# Fitting a helical minibinder to a bacterial flavoprotein

How does a small protein hold on to a surface that is partly oily and partly polar? The site on this bacterial flavoprotein mixes leucine, methionine and phenylalanine with serine, threonine and exposed backbone. Covering its hydrophobic groups can favor binding, but any polar group that loses its water needs a new partner.

The target sequence: MKQRSLVVLGISGSLREQSSNTRLLSFIGGMMPAGIEFRMYQGLASLPHFSPDLDGDEDPWHEAVREWREELRAANAVVICTPEYARGVPGTLKNALDWIVSSGEFMNMPTAVVSASPHPDGGAIALQSLILTLKMMTAAIPDEASLAVPFVSKMIGADGSVTDTNTLSSLLNLVRALSQAIPEK

The starting minibinder, 65 residues long: MSEEEVERARRERFKKNKPPFLILLRKIAKEDGDEEAKELIEMAKKSDSGEVYERTREYFFRVLR

Backbone model:
């Protein structure tokens, strides 16, 4: 008998192999309740540069864009964890979001957003920008489902675990809020 | 996916998450005197089972809000 489970798709805004944001995203995924499958999106680096000229009404376009939209369609919720590059989200992450504006997969999508930075503001500017982009696409961001994590290299141990108890509490609340926002039926 | 495969995955997640979960449980137990937190600390010290992991996470979901 095939088991049905809800899917949460994790998106790291960093392409770096040793990214604190990717490790933090994996930690968040490990806290998902029973019945939720956590998947990491692997295609960020493979997306073509967005242009309106390449974006029509027909599915599929570029294979990478088609796969990206399909991953979102299969997801019941999304978690995005991003560094702050030059006071904004990474260009690769913004590009991925640009491809979804016309197709609408973020509409009413329960979405949690985290920025993580070694600096004291935790990437707050990137976080604010990301929230504005997602709200323009009508994503559903629950009240406790956004968080900036300052001093991230001190908050995450070498094994990827989060040991700061205030940060851990905030992440647990974020996961709870996100999971509760997923429609039950 | 078999029940054994699911349980193995949960046990591996718990092993990774247990140290920070114990730190938070101990903080709650100390500050609030919460007996359920004390029970979960003892269970987590004795077991890596997926059931203990899920009970601990669900406990946090109830109390941290």
């Amino acid at each position: 008998m095939k088991q049905r489970s809800l899917v949460v798709l994790g998106i790291s805004g960093s392409l770096r192999e040793q990214s604190s944001n990717t490790r933090l995203l994996s930690f968040i995924g490990g806290m998902m309740p029973a019945g939720i499958e956590f998947r990491m999106y692997q295609g960020l680096a493979s997306l073509p540069h967005f242009s309106p000229d390449l974006d029509g009404d027909e599915d599929p376009w570029h294979e990478a864009v088609r796969e990206w939209r399909e991953e979102l369609r299969a997801a019941n919720a999304v978690v995005i964890c991003t560094p702050e590059y030059a006071r904004g989200v990474p260009g690769t992450l913004k590009n991925a979001l640009d491809w979804i504006v016309s197709s609408g997969e973020f509409m009413n999508m329960p979405t949690a957003v985290v920025s993580a930075s070694p600096h004291p503001d935790g990437g707050a500017i990137a976080l604010q920008s990301l929230i504005l982009t997602l709200k323009m696409m009508t994503a559903a961001i629950p009240d406790e489902a956004s968080l900036a994590v300052p001093f991230v290299s001190k908050m995450i141990g070498a094994d990827g675990s989060v040991t700061d108890t205030n940060t851990l509490s905030s992440l647990l609340n974020l996961v709870r809020a996100l999971s509760q926002a997923i429609p039950e039926k | 996916m078999s029940e054994e495969e699911v349980e193995r995955a949960r046990r591996e997640r718990f092993k990774k998450n247990k140290p920070p979960f114990l730190i938070l449980l101990r903080k709650i137990a100390k500050e609030d005197g919460d007996e359920e937190a004390k029970e979960l600390i003892e269970m987590a010290k004795k077991s890596d089972s997926g059931e203990v992991y899920e009970r601990t996470r669900e406990y946090f979901f109830r109390v941290l809000r």

The binder meets the site mainly through its first and third helices. Each round compares a variant with the template, the best design up to that point. All structures and binding effects here are calculated, with none measured in a lab.

## Round 1: Ile23Gln and Leu64Ser

Together, Ile23Gln and Leu64Ser are predicted to weaken binding greatly, so the starting design remains the template. There, Ile23 rests on the target's Thr165, while Leu64 lies against its Ser169 and Leu172. The variant has no reliable bound structure. Lost hydrophobic contact is a plausible cause, though the two effects cannot be separated.

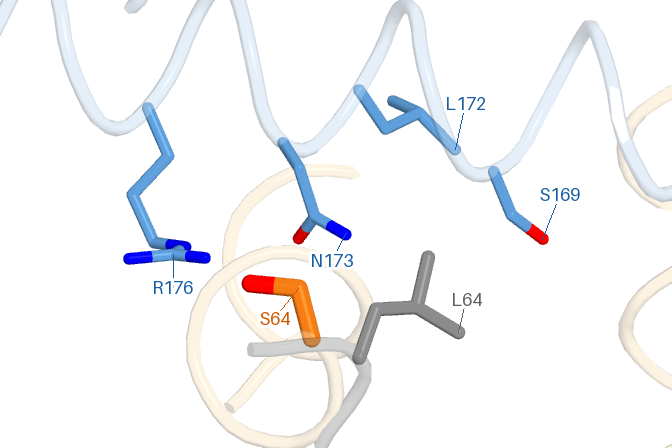
Leu64Ser overlaid on the template's pose, with the old side chain gray, the new one orange, and target residues Ser169, Leu172 and Asn173 blue. These views use one predicted model apiece and draw its polar contacts as dashes; a bond that most other predictions lack is treated as absent in the text.

## Round 2: Phe61Trp

Phe61Trp is expected to reduce affinity sharply and is dropped. The binder's Phe61, on helix 3, nestles among target residues Pro33, Leu172, Val175 and Arg176. Tryptophan is also aromatic, yet no convincing complex forms with it, suggesting that its larger ring fits this space poorly.

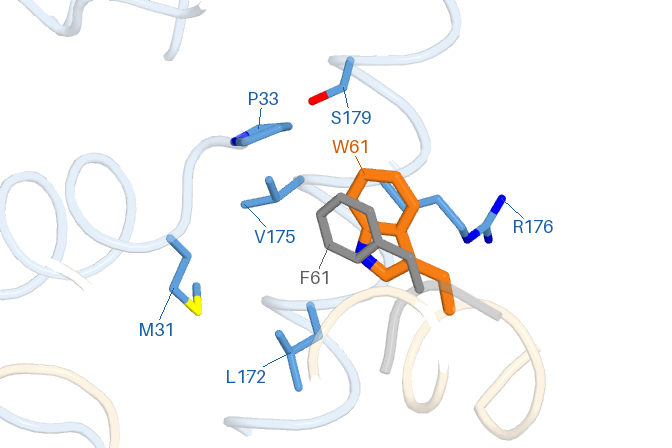
Phe61Trp among target residues Pro33, Leu172, Val175 and Arg176.

## Round 3: Asn17Arg and Phe61Glu

With Asn17Arg and Phe61Glu, computed binding goes down steeply, and neither is kept. The template's Asn17 touches the target's Phe27, but the variant cannot be placed with confidence. Glutamate would put a charge in the largely nonpolar space around position 61, a likely penalty to which the long arginine may add.

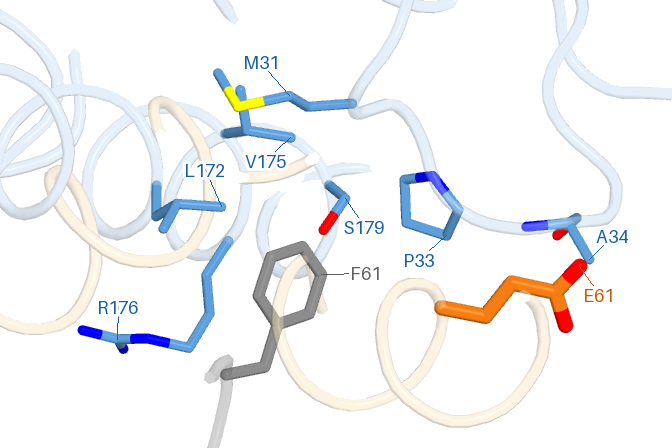
Phe61Glu overlaid on the template's pose, near target residues Pro33, Leu172 and Arg176.

## Round 4: Asn17Val

Asn17Val is predicted to strengthen binding and enters the template. Valine keeps helix 1 against the target's Phe27 and also reaches its Gly30. A compact hydrocarbon probably suits that aromatic neighbor better than a polar amide does. Nearby, the binder's Arg13 gains hydrogen bonds to the target backbone at Met32 and Ile36, and its Lys16 bonds to the target's Ser26.

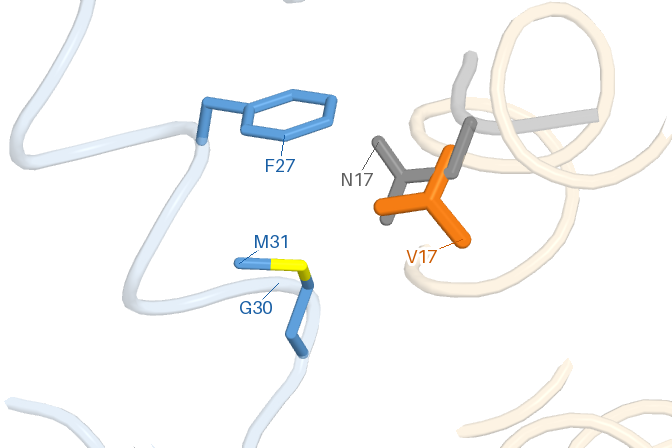
Asn17Val beside target residues Phe27, Gly30 and Met31.

## Round 5: Arg13Lys and Glu54Val

The variant carrying Arg13Lys and Glu54Val is expected to be a much weaker binder and is set aside. In the template, Arg13 hydrogen-bonds to the target backbone, and Glu54 on helix 3 leans on the target's Ala34. The variant's placement is too uncertain to show what replaces these contacts or which mutation is responsible.

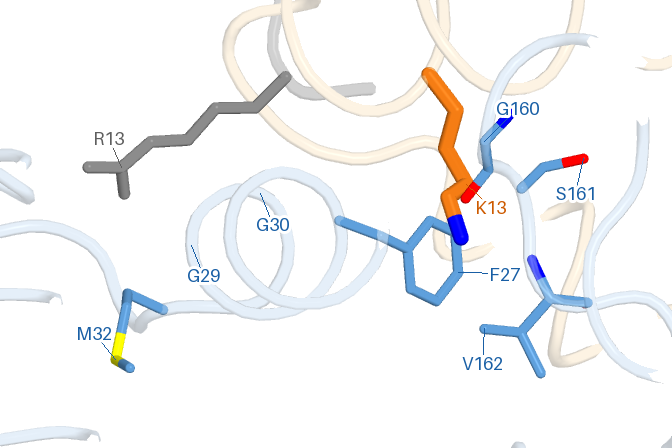
Arg13Lys overlaid on the template's pose, near target residues Gly29, Gly30 and Met32.

## Round 6: Ile23Phe and Arg65Tyr

Pairing Ile23Phe with Arg65Tyr is predicted to impair binding severely, leaving the template unchanged. Ile23 only grazes the target's Thr165, and the terminal Arg65 sits against the target's like-charged Arg176. Tyrosine would remove that repulsion, yet no dependable pose emerges. One or both new rings may be hard to accommodate.

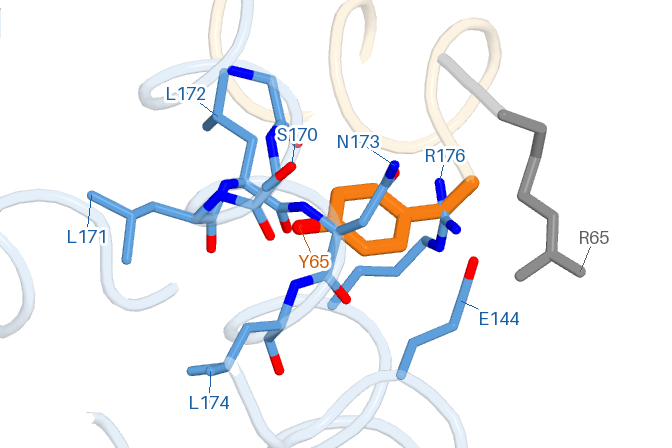
Arg65Tyr overlaid on the template's pose, near target residues Leu172, Asn173 and Arg176.

## Round 7: Lys16Leu

Lys16Leu leaves computed binding about the same, so lysine stays. Leucine gives up the hydrogen bond to the target's Ser26 and only brushes that residue and the nearby Phe27 and Gly30. The bond seems to be worth little, perhaps because water serves both partners nearly as well.

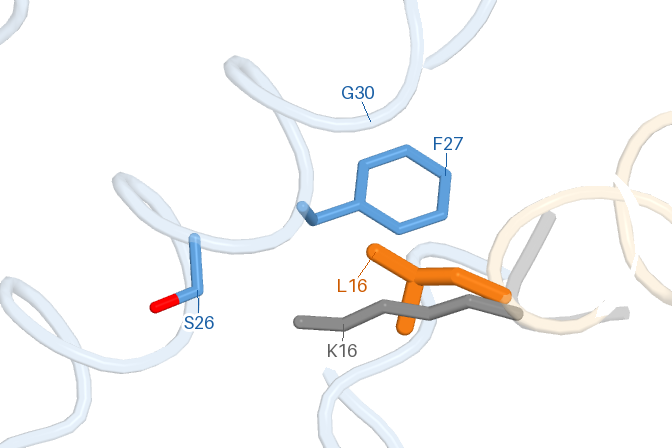
Lys16Leu beside target residues Ser26, Phe27 and Gly30.

## Round 8: Met1Arg and Arg57Asn

Met1Arg plus Arg57Asn is expected to reduce affinity, and the pair is discarded. Position 1 has no lasting target contact in either form. On helix 3, Arg57 lies across the target's Met32 and Pro33, whereas the shorter asparagine scarcely reaches its Met31 and Met32. The binder's Lys16 and Lys27 also lose contacts with the target's Ser26 and Thr165, respectively. This points toward position 57, although that mutation is not tested alone.

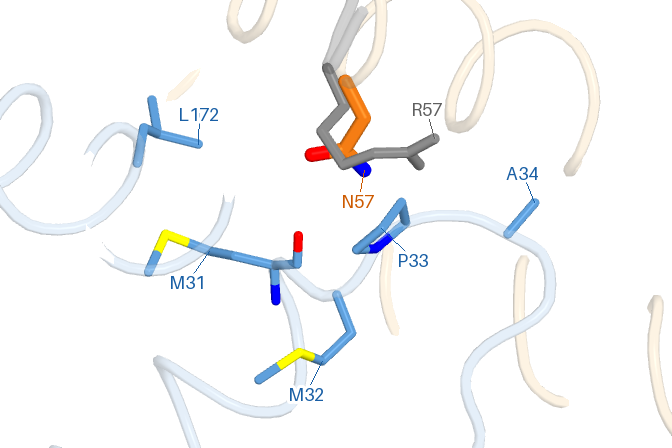
Arg57Asn near target residues Met31, Met32 and Pro33.

## Round 9: Arg13Asn and Glu54Asp

Computed binding goes up with Arg13Asn and Glu54Asp, and both carry forward. Asn13 still meets the target's Gly30 but lacks arginine's hydrogen bonds to the backbone, while Asp54 only skims the target's Ala34. The binder's Lys16 lets go of the target's Ser26, and Val17 parts from the target's Gly30. These are all losses, so the contacts do not explain the gain.

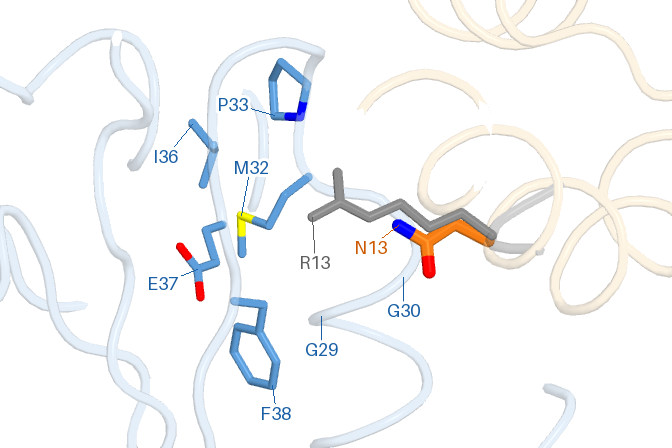
Arg13Asn near target residues Gly30, Met32 and Ile36.

## Round 10: Phe61Ile

Phe61Ile is predicted to weaken binding drastically, and phenylalanine stays. Its ring rests against the target's Pro33, Val175 and Arg176, whereas the isoleucine variant finds no well-defined pose. Being hydrophobic is apparently not enough here, and a shorter, branched side chain may be unable to cover the same surface as a flat ring.

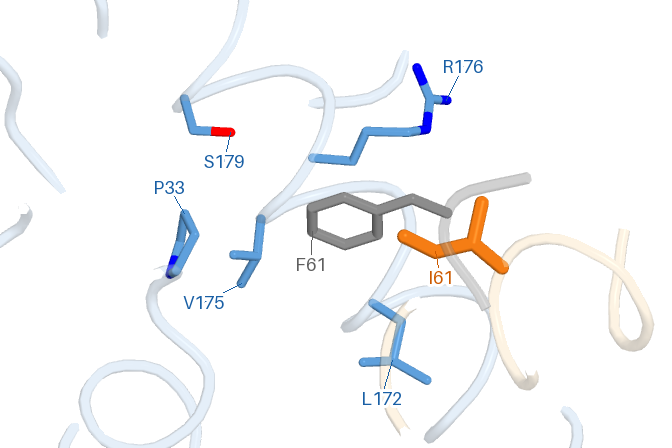
Phe61Ile among target residues Pro33, Leu172, Val175 and Arg176.

## Round 11: Leu24Gln

Leu24Gln sends computed binding far down and is not retained. Leu24 projects from helix 1 onto the target's Thr165 and Leu168, and with glutamine there the complex is no longer reliably modelled. The side chains are similar in size, so the likely problem is pressing a polar amide against the target's leucine.

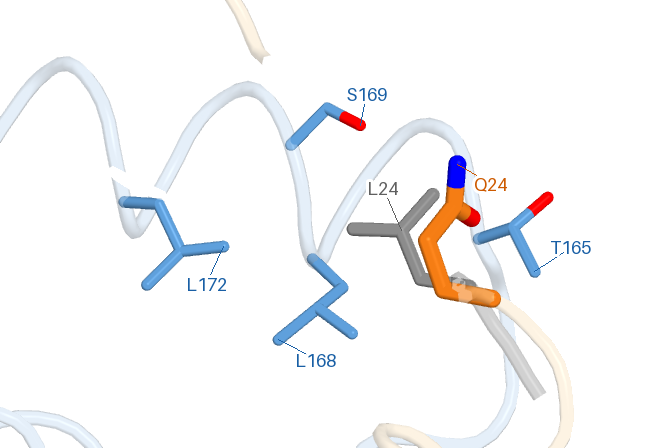
Leu24Gln beside target residues Thr165, Leu168 and Leu172.

## Round 12: Pro20Ser

Pro20Ser is expected to enhance affinity greatly and joins the template. Proline, within helix 1, contacts the target's Phe27 and Ser161. Serine keeps Phe27, adds the target's Leu168 and hydrogen-bonds to the target backbone at Val162. Elsewhere, the binder's Lys16, Val17 and Arg57 regain contacts with the target's Ser26, Gly30 and Met31, respectively, while the binder's Phe21 loses Leu168. Serine probably helps by satisfying a backbone group, and removing proline may also let the helix settle.

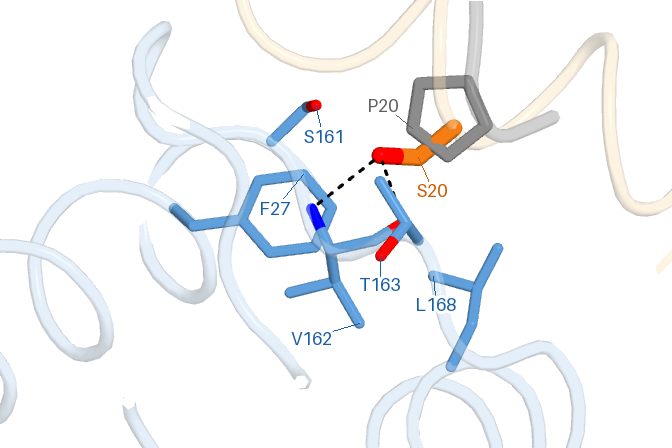
Pro20Ser among target residues Phe27, Ser161, Val162 and Leu168.

## Round 13: Ile23Ser

Predicted affinity is essentially unchanged by Ile23Ser, so the template keeps isoleucine. Ile23 now sits against the target's Thr163, while serine makes only glancing contact with its Thr165. The binder's Phe21 recovers the target's Leu168 and its Lys27 bonds to the target's Asn166, but its Arg65 loses a backbone hydrogen bond to the target's Asn173. These shifts may cancel, or position 23 may simply contribute little.

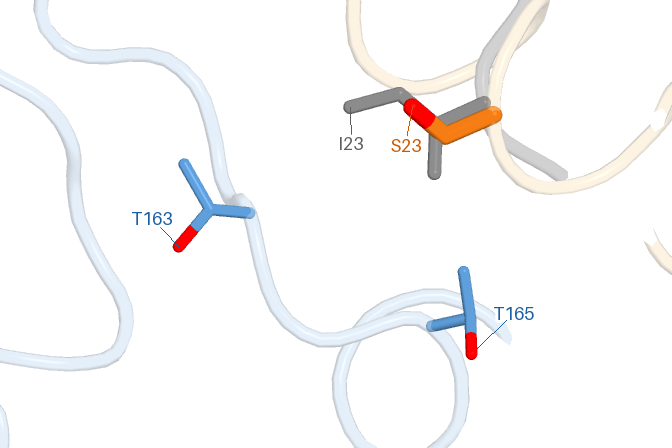
Ile23Ser beside target residues Thr163 and Thr165.

## Round 14: Phe61Asp

The Phe61Asp variant is expected to be a weaker binder and goes no further. Aspartate keeps contact with the target's Arg176 but abandons its Pro33, Leu172 and Val175. The binder's Arg57 shifts from the target's Met32 and Pro33 toward Met31 and Leu172. Any attraction to Arg176 seems insufficient to replace the ring. The setback is milder than the others at this position, possibly because the template now has more support from helix 1.

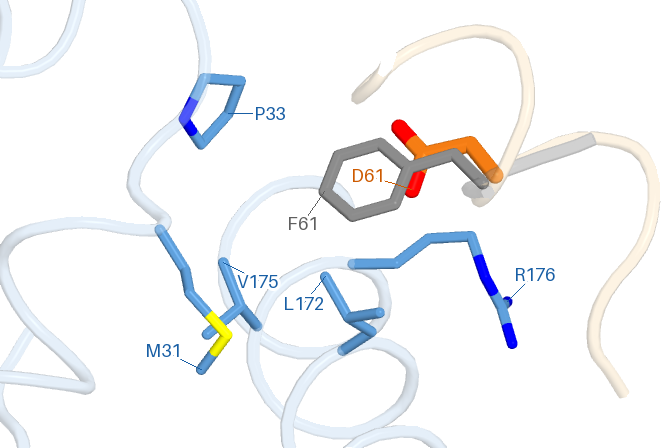
Phe61Asp among target residues Pro33, Leu172, Val175 and Arg176.

## Round 15: Arg10Asn and Arg57Leu

Arg10Asn combined with Arg57Leu is predicted to improve binding, and the template takes both. Arg10 has no steady partner, while Asn10 lightly touches the target's Ala34. Leu57 keeps arginine's contacts with the target's Met31 and Pro33 but loses Met32, including a hydrogen bond to its backbone. The binder's Met1 also settles onto the target's Ser5 and Gly35, and its Val6 onto Ala34. Leucine plausibly covers this nonpolar patch without the cost of burying a charge, though either mutation could contribute.

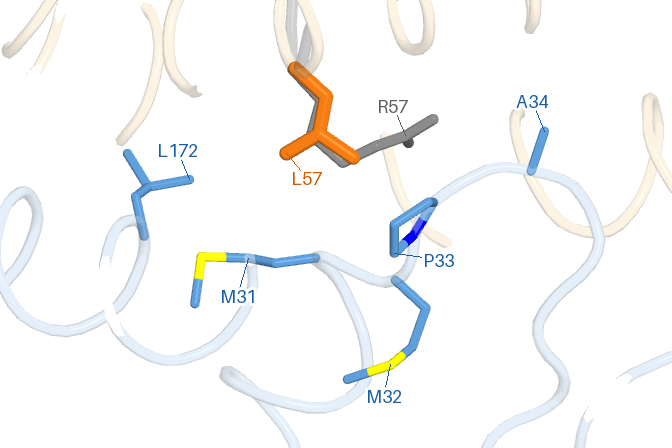
Arg57Leu near target residues Met31, Met32 and Pro33.

## Round 16: Met1His

Met1His makes little difference to computed binding, and methionine remains. Met1 touches the target's Ser5 and Gly35 and forms a backbone-to-backbone hydrogen bond with its Gln3. Histidine instead concentrates on Ser5, touching it and hydrogen-bonding to it. At this end of the chain, the trade appears to be even.

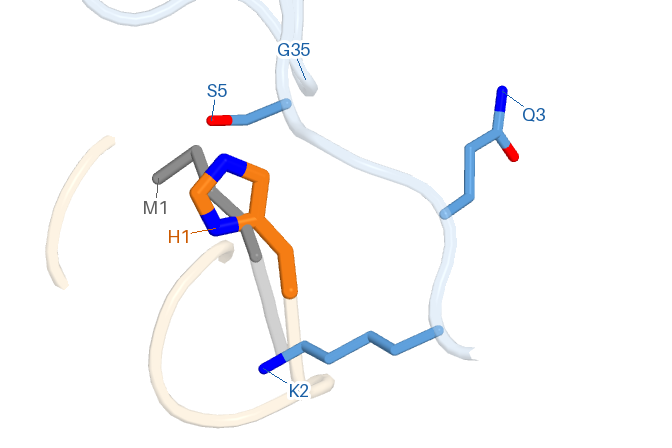
Met1His beside target residues Gln3, Ser5 and Gly35.

## What this target wants from a binder

The best design is the template from round 15, which is expected to be a much stronger binder than the start. It carries Arg10Asn, Arg13Asn, Asn17Val, Pro20Ser, Glu54Asp and Arg57Leu.

Its sequence: MSEEEVERANRENFKKVKPSFLILLRKIAKEDGDEEAKELIEMAKKSDSGEVYDRTLEYFFRVLR

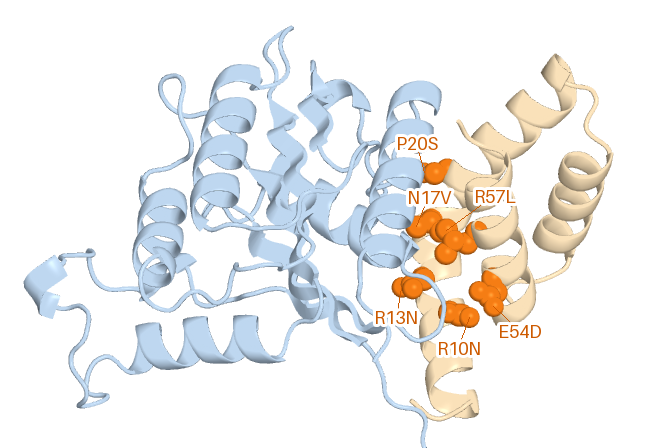
The final complex, with the target pale blue, the binder pale orange and the side chains that differ from the start as orange spheres.

The predictions favor a closely fitted hydrophobic face built from both contacting helices. On helix 3, that means phenylalanine at 61, among the target's Pro33, Leu172, Val175 and Arg176. The binder's Phe60 and Leu64 help cover Leu172 and its Tyr53 bonds to the target backbone, though none of these is tested alone. Position 57 seems to need enough hydrocarbon to reach the target's Pro33, which leucine supplies.

On helix 1, the models prefer valine at 17 against the target's Phe27 and leucine at 24 against its Leu168. Between them they favor a small hydrogen-bonding residue, serine at 20, facing the backbone of the target's Val162. Binder positions 1, 16 and 23 each tolerate the one substitution tried there alone.

The changes to avoid are a polar amide at 24, proline at 20, and a larger, branched or acidic replacement for Phe61. Extra hydrogen bonds are no guarantee either: those made by the binder's Arg13, Lys16 and Arg57 disappear in variants whose predicted binding holds steady or improves.